The target is a bacterial DUF2795 domain-containing protein.

Target sequence: MTSQSHPRQAGHGESAEGHASPIDIQKALKGVDYPAVKADLVKHARESQADDAVVDLLTRIPDREYDTPASVSKEVGKLH

Starting minibinder: SSYAEEQAERLKKEIAKRPLLKELADKFAEIYKEYAEKHPFKLTPEDLAELLEIIAEDEPGKTITEKDFKDILEAAKAPQ

Modelled complex:
Amino acid sequence: MTSQSHPRQAGHGESAEGHASPIDIQKALKGVDYPAVKADLVKHARESQADDAVVDLLTRIPDREYDTPASVSKEVGKLH
Amino acid sequence: SSYAEEQAERLKKEIAKRPLLKELADKFAEIYKEYAEKHPFKLTPEDLAELLEIIAEDEPGKTITEKDFKDILEAAKAPQ
């Protein structure tokens, strides 16, 4: 279930961050052929209509080739 | 034993080595076996255990549920 932000104005957009779990990352990358470069991961997540929080995290990982799903989650975990 | 059984035993051993995951070893191995009987996976049991450990470390104090694990397995299936 996608959370809805803006019940109030105190913190807008912040509640979307609750959807960027490591599991959400892996679900957004279902079907990716590894090895994959960052650009491919981001493109795949967008085409899979992943939550904005997921796409945002993927855009912030190092621009490199990733050999496994674990390698992606490892870099994402450093951003939390 | 079957390939799925063999892979499930490898996963069980890998999970049992990890303090954050060890209590999940029996249950997750059973779930994995059911999936592996029907689907080839791109991830080795060792890679999968590493991924689970990263997830557990990223969300301290929160257990990985059976649903979470099934979602991870769904994402890790080889293309049909």

All structures and effects here come from computing and comparing predicted complexes, not from measurement.

## Trial 1: E74K and A75D

The starting design is the parent. In its helix 4, Ala75 rests against target Lys30, which Glu74 only grazes. In a phrase, the prediction for E74K with A75D is much worse. The variant cannot be placed reliably, so its contacts are unknown. Placing a lysine near Lys30 and a charge at a packed position may both contribute.

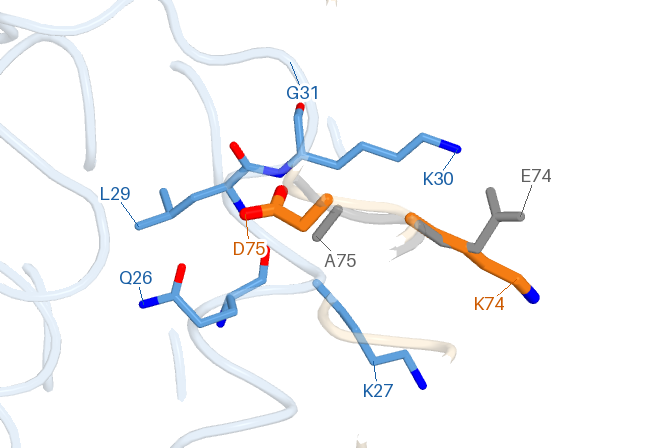
E74K and A75D overlaid on the parent's pose near target Lys27 and Lys30, with old side chains gray, new ones orange and target residues blue. Each close-up shows one of several predicted models, with close polar atoms joined by dashes; the text goes by what most predictions agree on, which may be fewer bonds.

## Trial 2: D68E and D71S

Also in binder helix 4, Asp68 touches target Ile23, and Asp71 lies against target Lys27 and forms a salt bridge with it. When D68E and D71S enter the parent, predicted binding weakens. No dependable pose emerges. Glutamate keeps its position's charge while serine cannot form the bridge, a plausible cost, though the two effects are not separated.

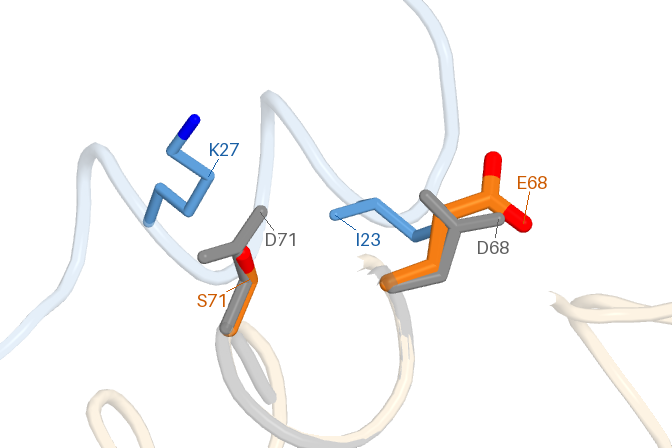
D68E and D71S overlaid on the parent's pose, with target Ile23 and Lys27.

## Trial 3: A75D

A75D alone puts a carboxylate where the binder's alanine meets target Lys30. Compared with the parent, this variant shows a loss of predicted affinity. Its placement is uncertain. A nearby lysine does not guarantee a salt bridge, and aspartate may have to shed water here without gaining a partner.

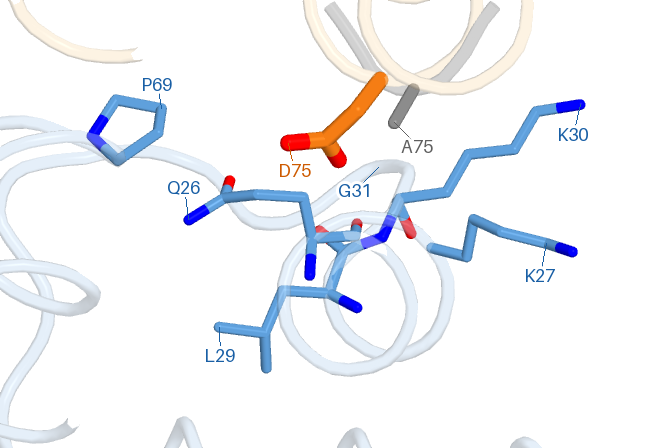
A75D overlaid on the parent's pose, near target Gln26, Lys27 and Lys30.

## Trial 4: D68F

D68F replaces the binder aspartate touching target Ile23 with an aromatic ring. Modelling suggests much poorer binding, with no clear docking arrangement. Although phenylalanine and isoleucine are both nonpolar, a rigid ring may fit this spot badly.

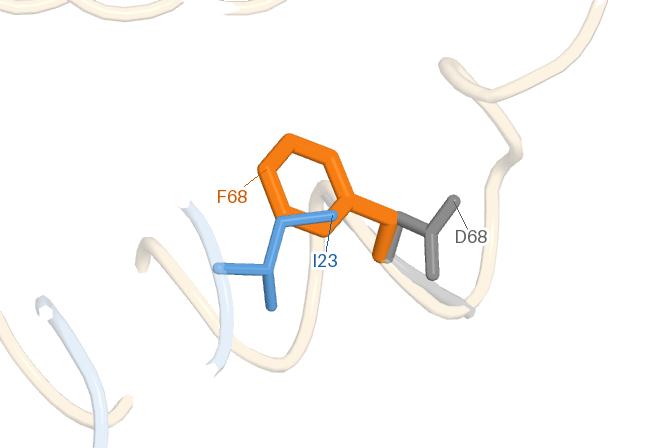
D68F overlaid on the parent's pose, beside target Ile23.

## Trial 5: D68W

D68W puts a still larger ring in place of binder Asp68, next to target Ile23. For predicted binding, the replacement is detrimental. The pose is again unresolved. Tryptophan costs less than phenylalanine, so size alone seems not to set the penalty.

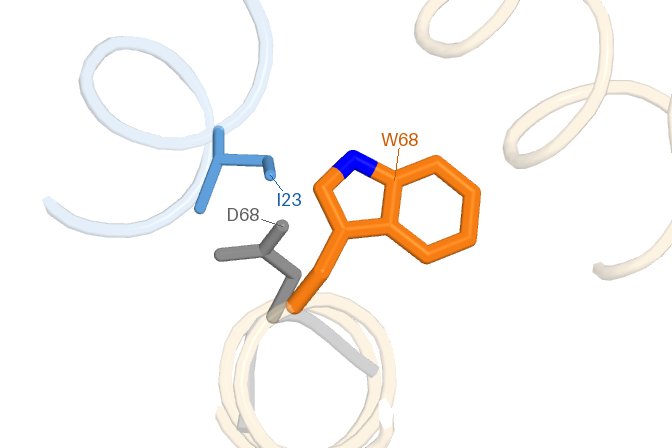
D68W overlaid on the parent's pose, beside target Ile23.

## Trial 6: E50L

Glu50, in binder helix 3, forms a salt bridge with target Lys74, and E50L makes it nonpolar. Summed up briefly, the computed result is far worse. There are no trustworthy contacts to inspect, but the charge pair may help orient this parent, something leucine cannot do.

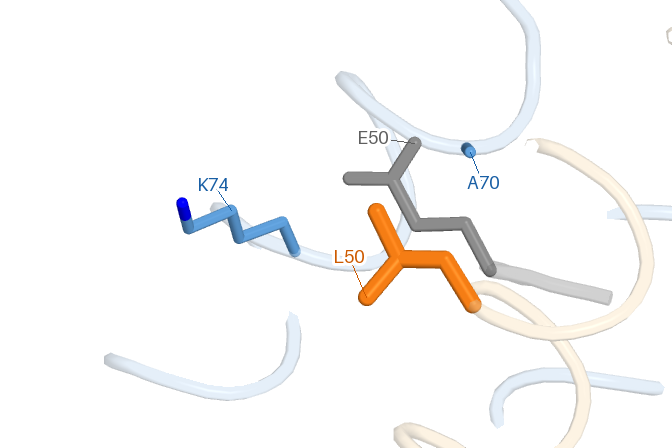
E50L with target Ala70 and Lys74.

## Trial 7: L43I and L51Q

Binder Leu43, in a loop, leans on target Pro69, while Leu51 in helix 3 meets target Gln26 and Ala70. With L43I and L51Q introduced, modelled binding is greatly weakened. The binder finds no convincing position. Altered branching at 43 or added polarity at 51 could each disturb the packing.

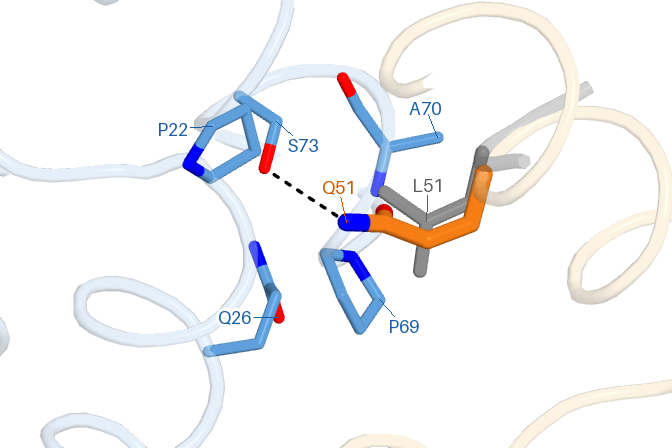
L51Q with target Gln26, Pro69 and Ala70.

## Trial 8: L51I

L51I swaps the binder leucine against target Gln26 and Ala70 for its isomer. Relative to the parent, the variant is predicted to lose affinity. Its contacts cannot be assigned. Isoleucine is similarly hydrophobic but branches closer to the backbone, which suggests that shape matters here.

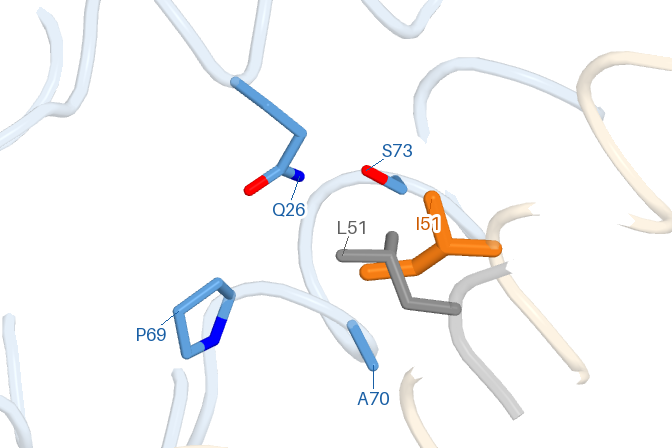
L51I with target Gln26, Pro69, Ala70 and Ser73.

## Trial 9: E74G and A75L

E74G removes the binder side chain that brushes target Lys30, and A75L enlarges the one resting on it. The calculation points to poorer binding and yields no reliable pose. Glycine may loosen helix 4, or leucine may fit awkwardly.

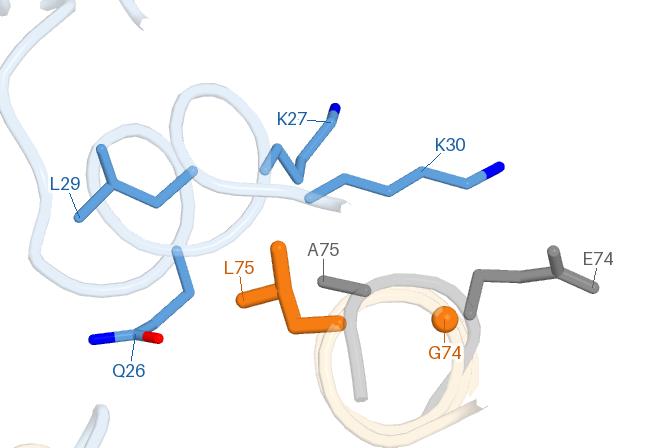
E74G and A75L overlaid on the parent's pose, near target Lys27 and Lys30.

## Trial 10: L51Y and D68I

Binder Leu51, against target Gln26 and Ala70, becomes tyrosine, and binder Asp68, against target Ile23, becomes isoleucine. As far as predicted binding goes, the pair is strongly detrimental. The complex is poorly defined. Crowding by the tyrosine is one possibility, but both positions have already been sensitive to single replacements.

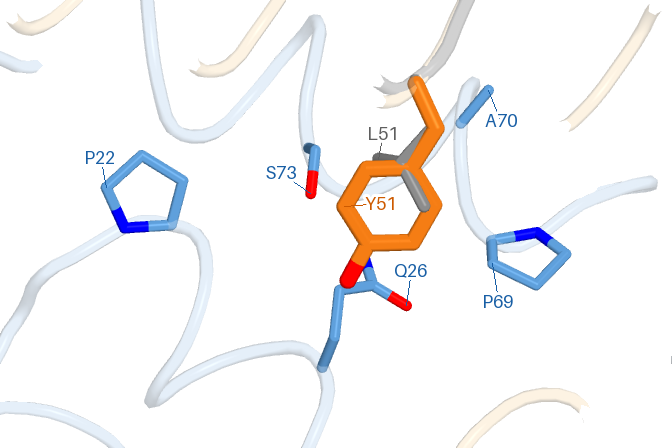
L51Y overlaid on the parent's pose, near target Gln26, Pro69 and Ala70.

## Trial 11: A75I

A75I replaces the binder's methyl group on target Lys30 with a branched side chain. The predicted verdict, in short, is much worse. No firm pose is available. Isoleucine carries its bulk close to the backbone, where it may hinder the helix from settling on the target.

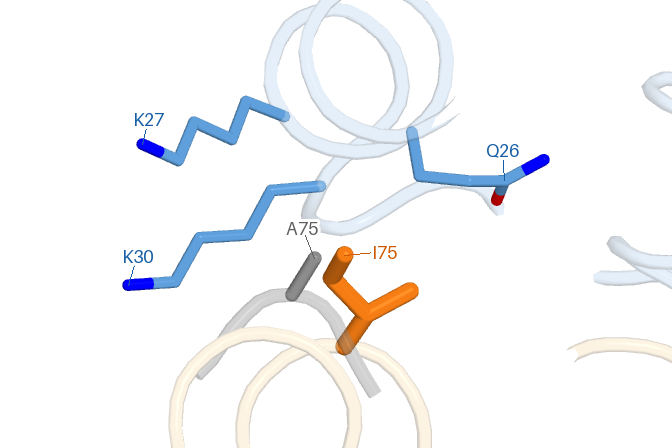
A75I with target Gln26, Lys27 and Lys30.

## Trial 12: D68H and D71T

These replacements remove two binder acids, Asp68 on target Ile23 and Asp71 paired with target Lys27. Once both are in the parent, expected binding falls sharply. The geometry is uncertain, but losing two negative charges near a target lysine may be unfavorable.

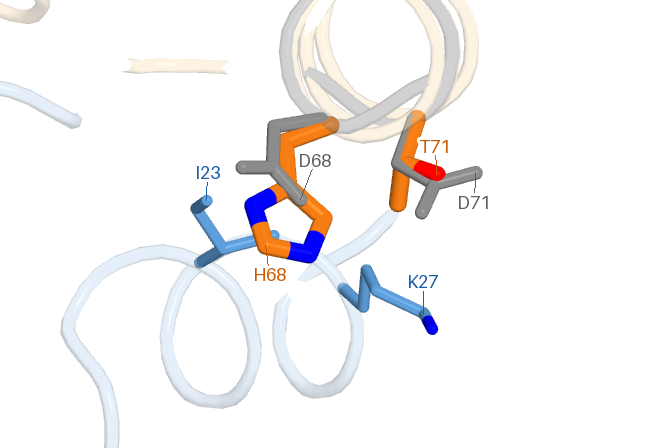
D68H and D71T overlaid on the parent's pose, with target Ile23 and Lys27.

## Trial 13: I54D and A75Y

Ile54 in binder helix 3 lies against target Ala70, Ser73 and Lys74, and binder Ala75 against target Lys30. Compared with the parent, the variant carrying I54D and A75Y shows a large loss of computed affinity. It has no credible pose. Burying a charge at 54 could be costly, so the result says little about the ring at 75 alone.

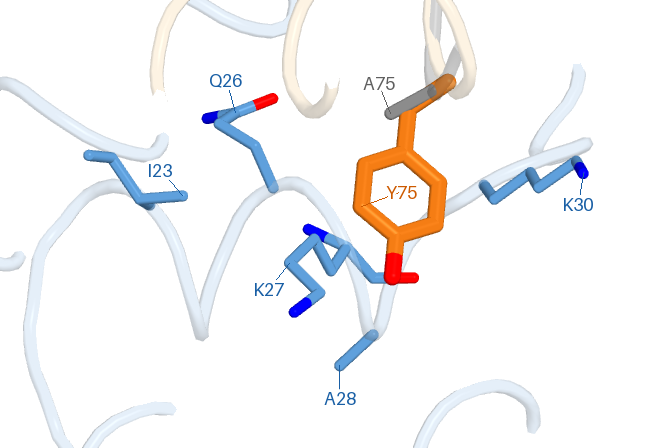
A75Y overlaid on the parent's pose, near target Ile23, Gln26, Lys27 and Lys30.

## Trial 14: E74Q and A75G

E74Q neutralizes the binder glutamate skimming target Lys30, and A75G removes the methyl group seated on that lysine. Modelling indicates poorer binding. Binder Gln74 now lies along Lys30 and hydrogen-bonds to it, while Gly75 only grazes target Lys30, Gly31 and Val32. Lost packing or a more flexible helix may outweigh the new bond.

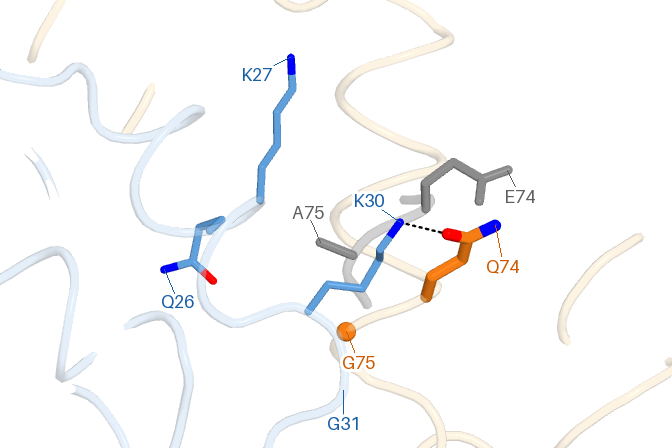
E74Q and A75G with target Lys27, Lys30 and Gly31.

## Trial 15: D68P

D68P puts proline in binder helix 4, where aspartate touches target Ile23. In terms of predicted binding, it is about neutral, and the starting design remains the parent. The binder adopts a different pose, with Pro68 just reaching target Ala70. The tie therefore does not show that proline suits the original contact.

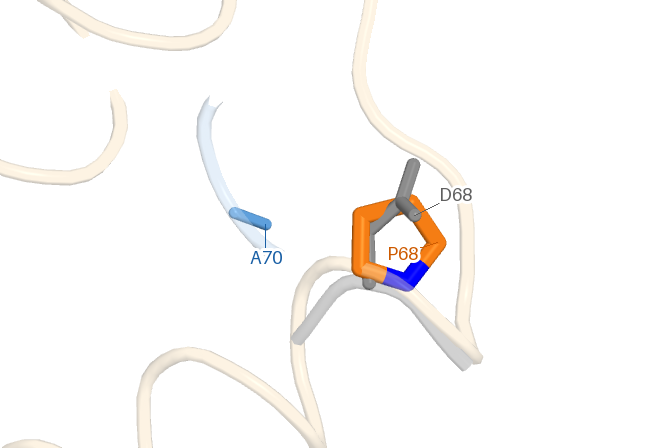
D68P near target Ala70, with the parent overlaid on the new pose.

## Trial 16: A76Q

Ala76 in binder helix 4 has no consistent contact with the target, and A76Q gives it a longer, polar side chain. In a phrase, the prediction is far better. Gln76 reaches target Pro69, which binder Leu43 also touches in the starting design, so the extra length probably extends that patch. A76Q is carried forward in the new parent.

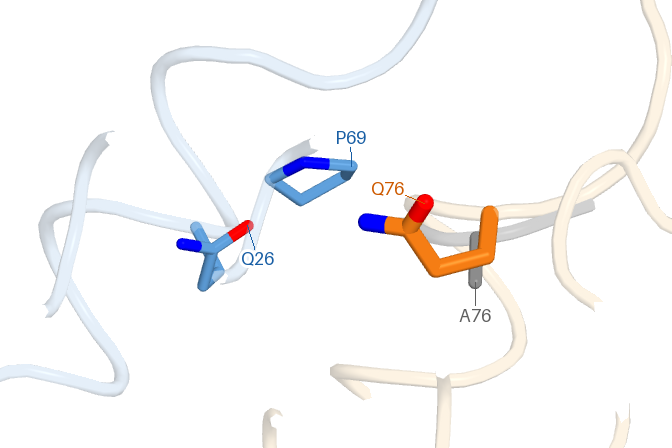
A76Q with target Gln26 and Pro69.

## Trial 17: D58N and D68E

Asp58 in binder helix 3 rests on target Pro22 and hydrogen-bonds to target His80, while binder Asp68 touches target Ile23. When D58N and D68E are added, predicted binding improves, and both stay in the parent.

Asn58 keeps the Pro22 contact but now hydrogen-bonds to the backbone of target Ser73, and Glu68 still meets Ile23. Unlike a carboxylate, an amide can donate a hydrogen bond, which may explain the new partner. Neither replacement can take sole credit. D68E also appears in the unfavorable pair of trial 2, with a different companion and parent.

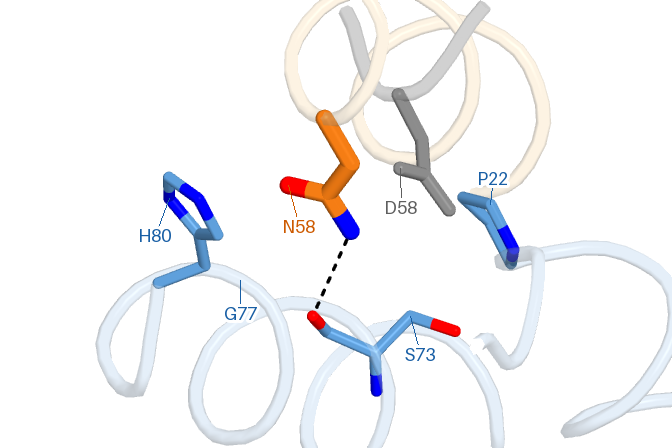
D58N with target Pro22, Ser73, Gly77 and His80.

## Trial 18: I54A and A75W

I54A trims the binder side chain against target Ala70, Ser73 and Lys74, and A75W greatly enlarges the one against target Lys30. The calculation suggests better binding, and both replacements are kept.

Binder Ala54 retains Ser73 and Lys74 but gives up Ala70. Trp75 spreads across target Ile23, Gln26, Lys27 and Lys30. Binder Asp71 loses its packing and salt bridge with Lys27, while the like charge of binder Lys67 is no longer close to that lysine.

A broad, flat ring may cover the hydrocarbon parts of these target side chains better than leucine or isoleucine can. Tyrosine might do likewise, but it is tried only alongside I54D. The parent has also changed since those trials, and the effect of A75W is not separated from that of I54A.

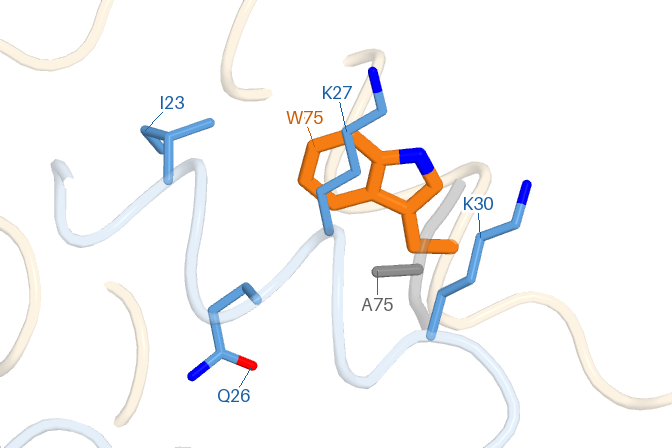
A75W with target Ile23, Gln26, Lys27 and Lys30.

## What the target wants from a binder

The best design overall carries I54A, D58N, D68E, A75W and A76Q. It has a confidently modelled interface and is predicted to bind far better than the start.

Final sequence: SSYAEEQAERLKKEIAKRPLLKELADKFAEIYKEYAEKHPFKLTPEDLAELLEAIAENEPGKTITEKEFKDILEWQKAPQ

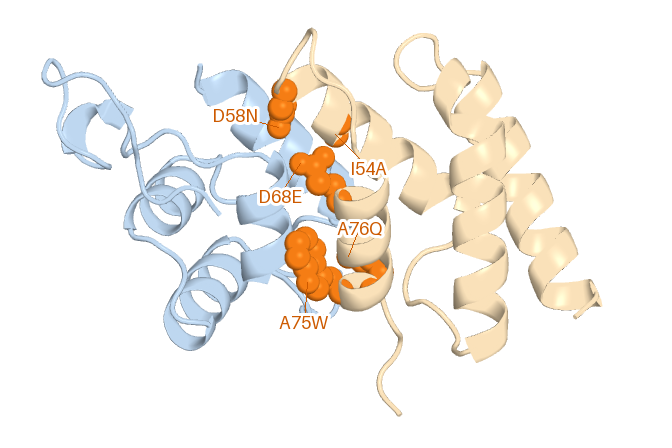
The final complex, with the target pale blue, the binder pale orange and side chains that differ from the start as orange spheres.

The predictions favor a binder that covers two helical patches. On the first, from target Pro22 to Lys27, binder Ile55, Asn58 and Glu59 meet Pro22, while Ile55, Glu68, Ile72 and Trp75 surround Ile23. On the second, binder Leu43 and Leu51 meet target Pro69, Leu51 also links target Ala70 to Gln26, and Ala54 sits against target Ser73 and Lys74. In a target loop, Asp33 forms a salt bridge with binder Lys42, which also hydrogen-bonds to the backbone of target Gly31.

The favored binder has leucine at 51, a broad aromatic ring at 75 together with a small side chain at 54, and an amide at 58 together with an acid at 68. Glutamine at 76 brings a large predicted gain, although its Pro69 contact is absent from the final interface, so the final contacts do not explain its value.

In the starting background, the predictions disfavor isoleucine at 51, phenylalanine or tryptophan at 68, aspartate or isoleucine at 75, and leucine in place of Glu50. Aspartate at 54, glycine in helix 4 and removal of Asp71 are suspect, but appear only in pairs. The final interface does without the salt bridges of binder Glu50 and Asp71, so the worth of a charge pair probably depends on the packing around it.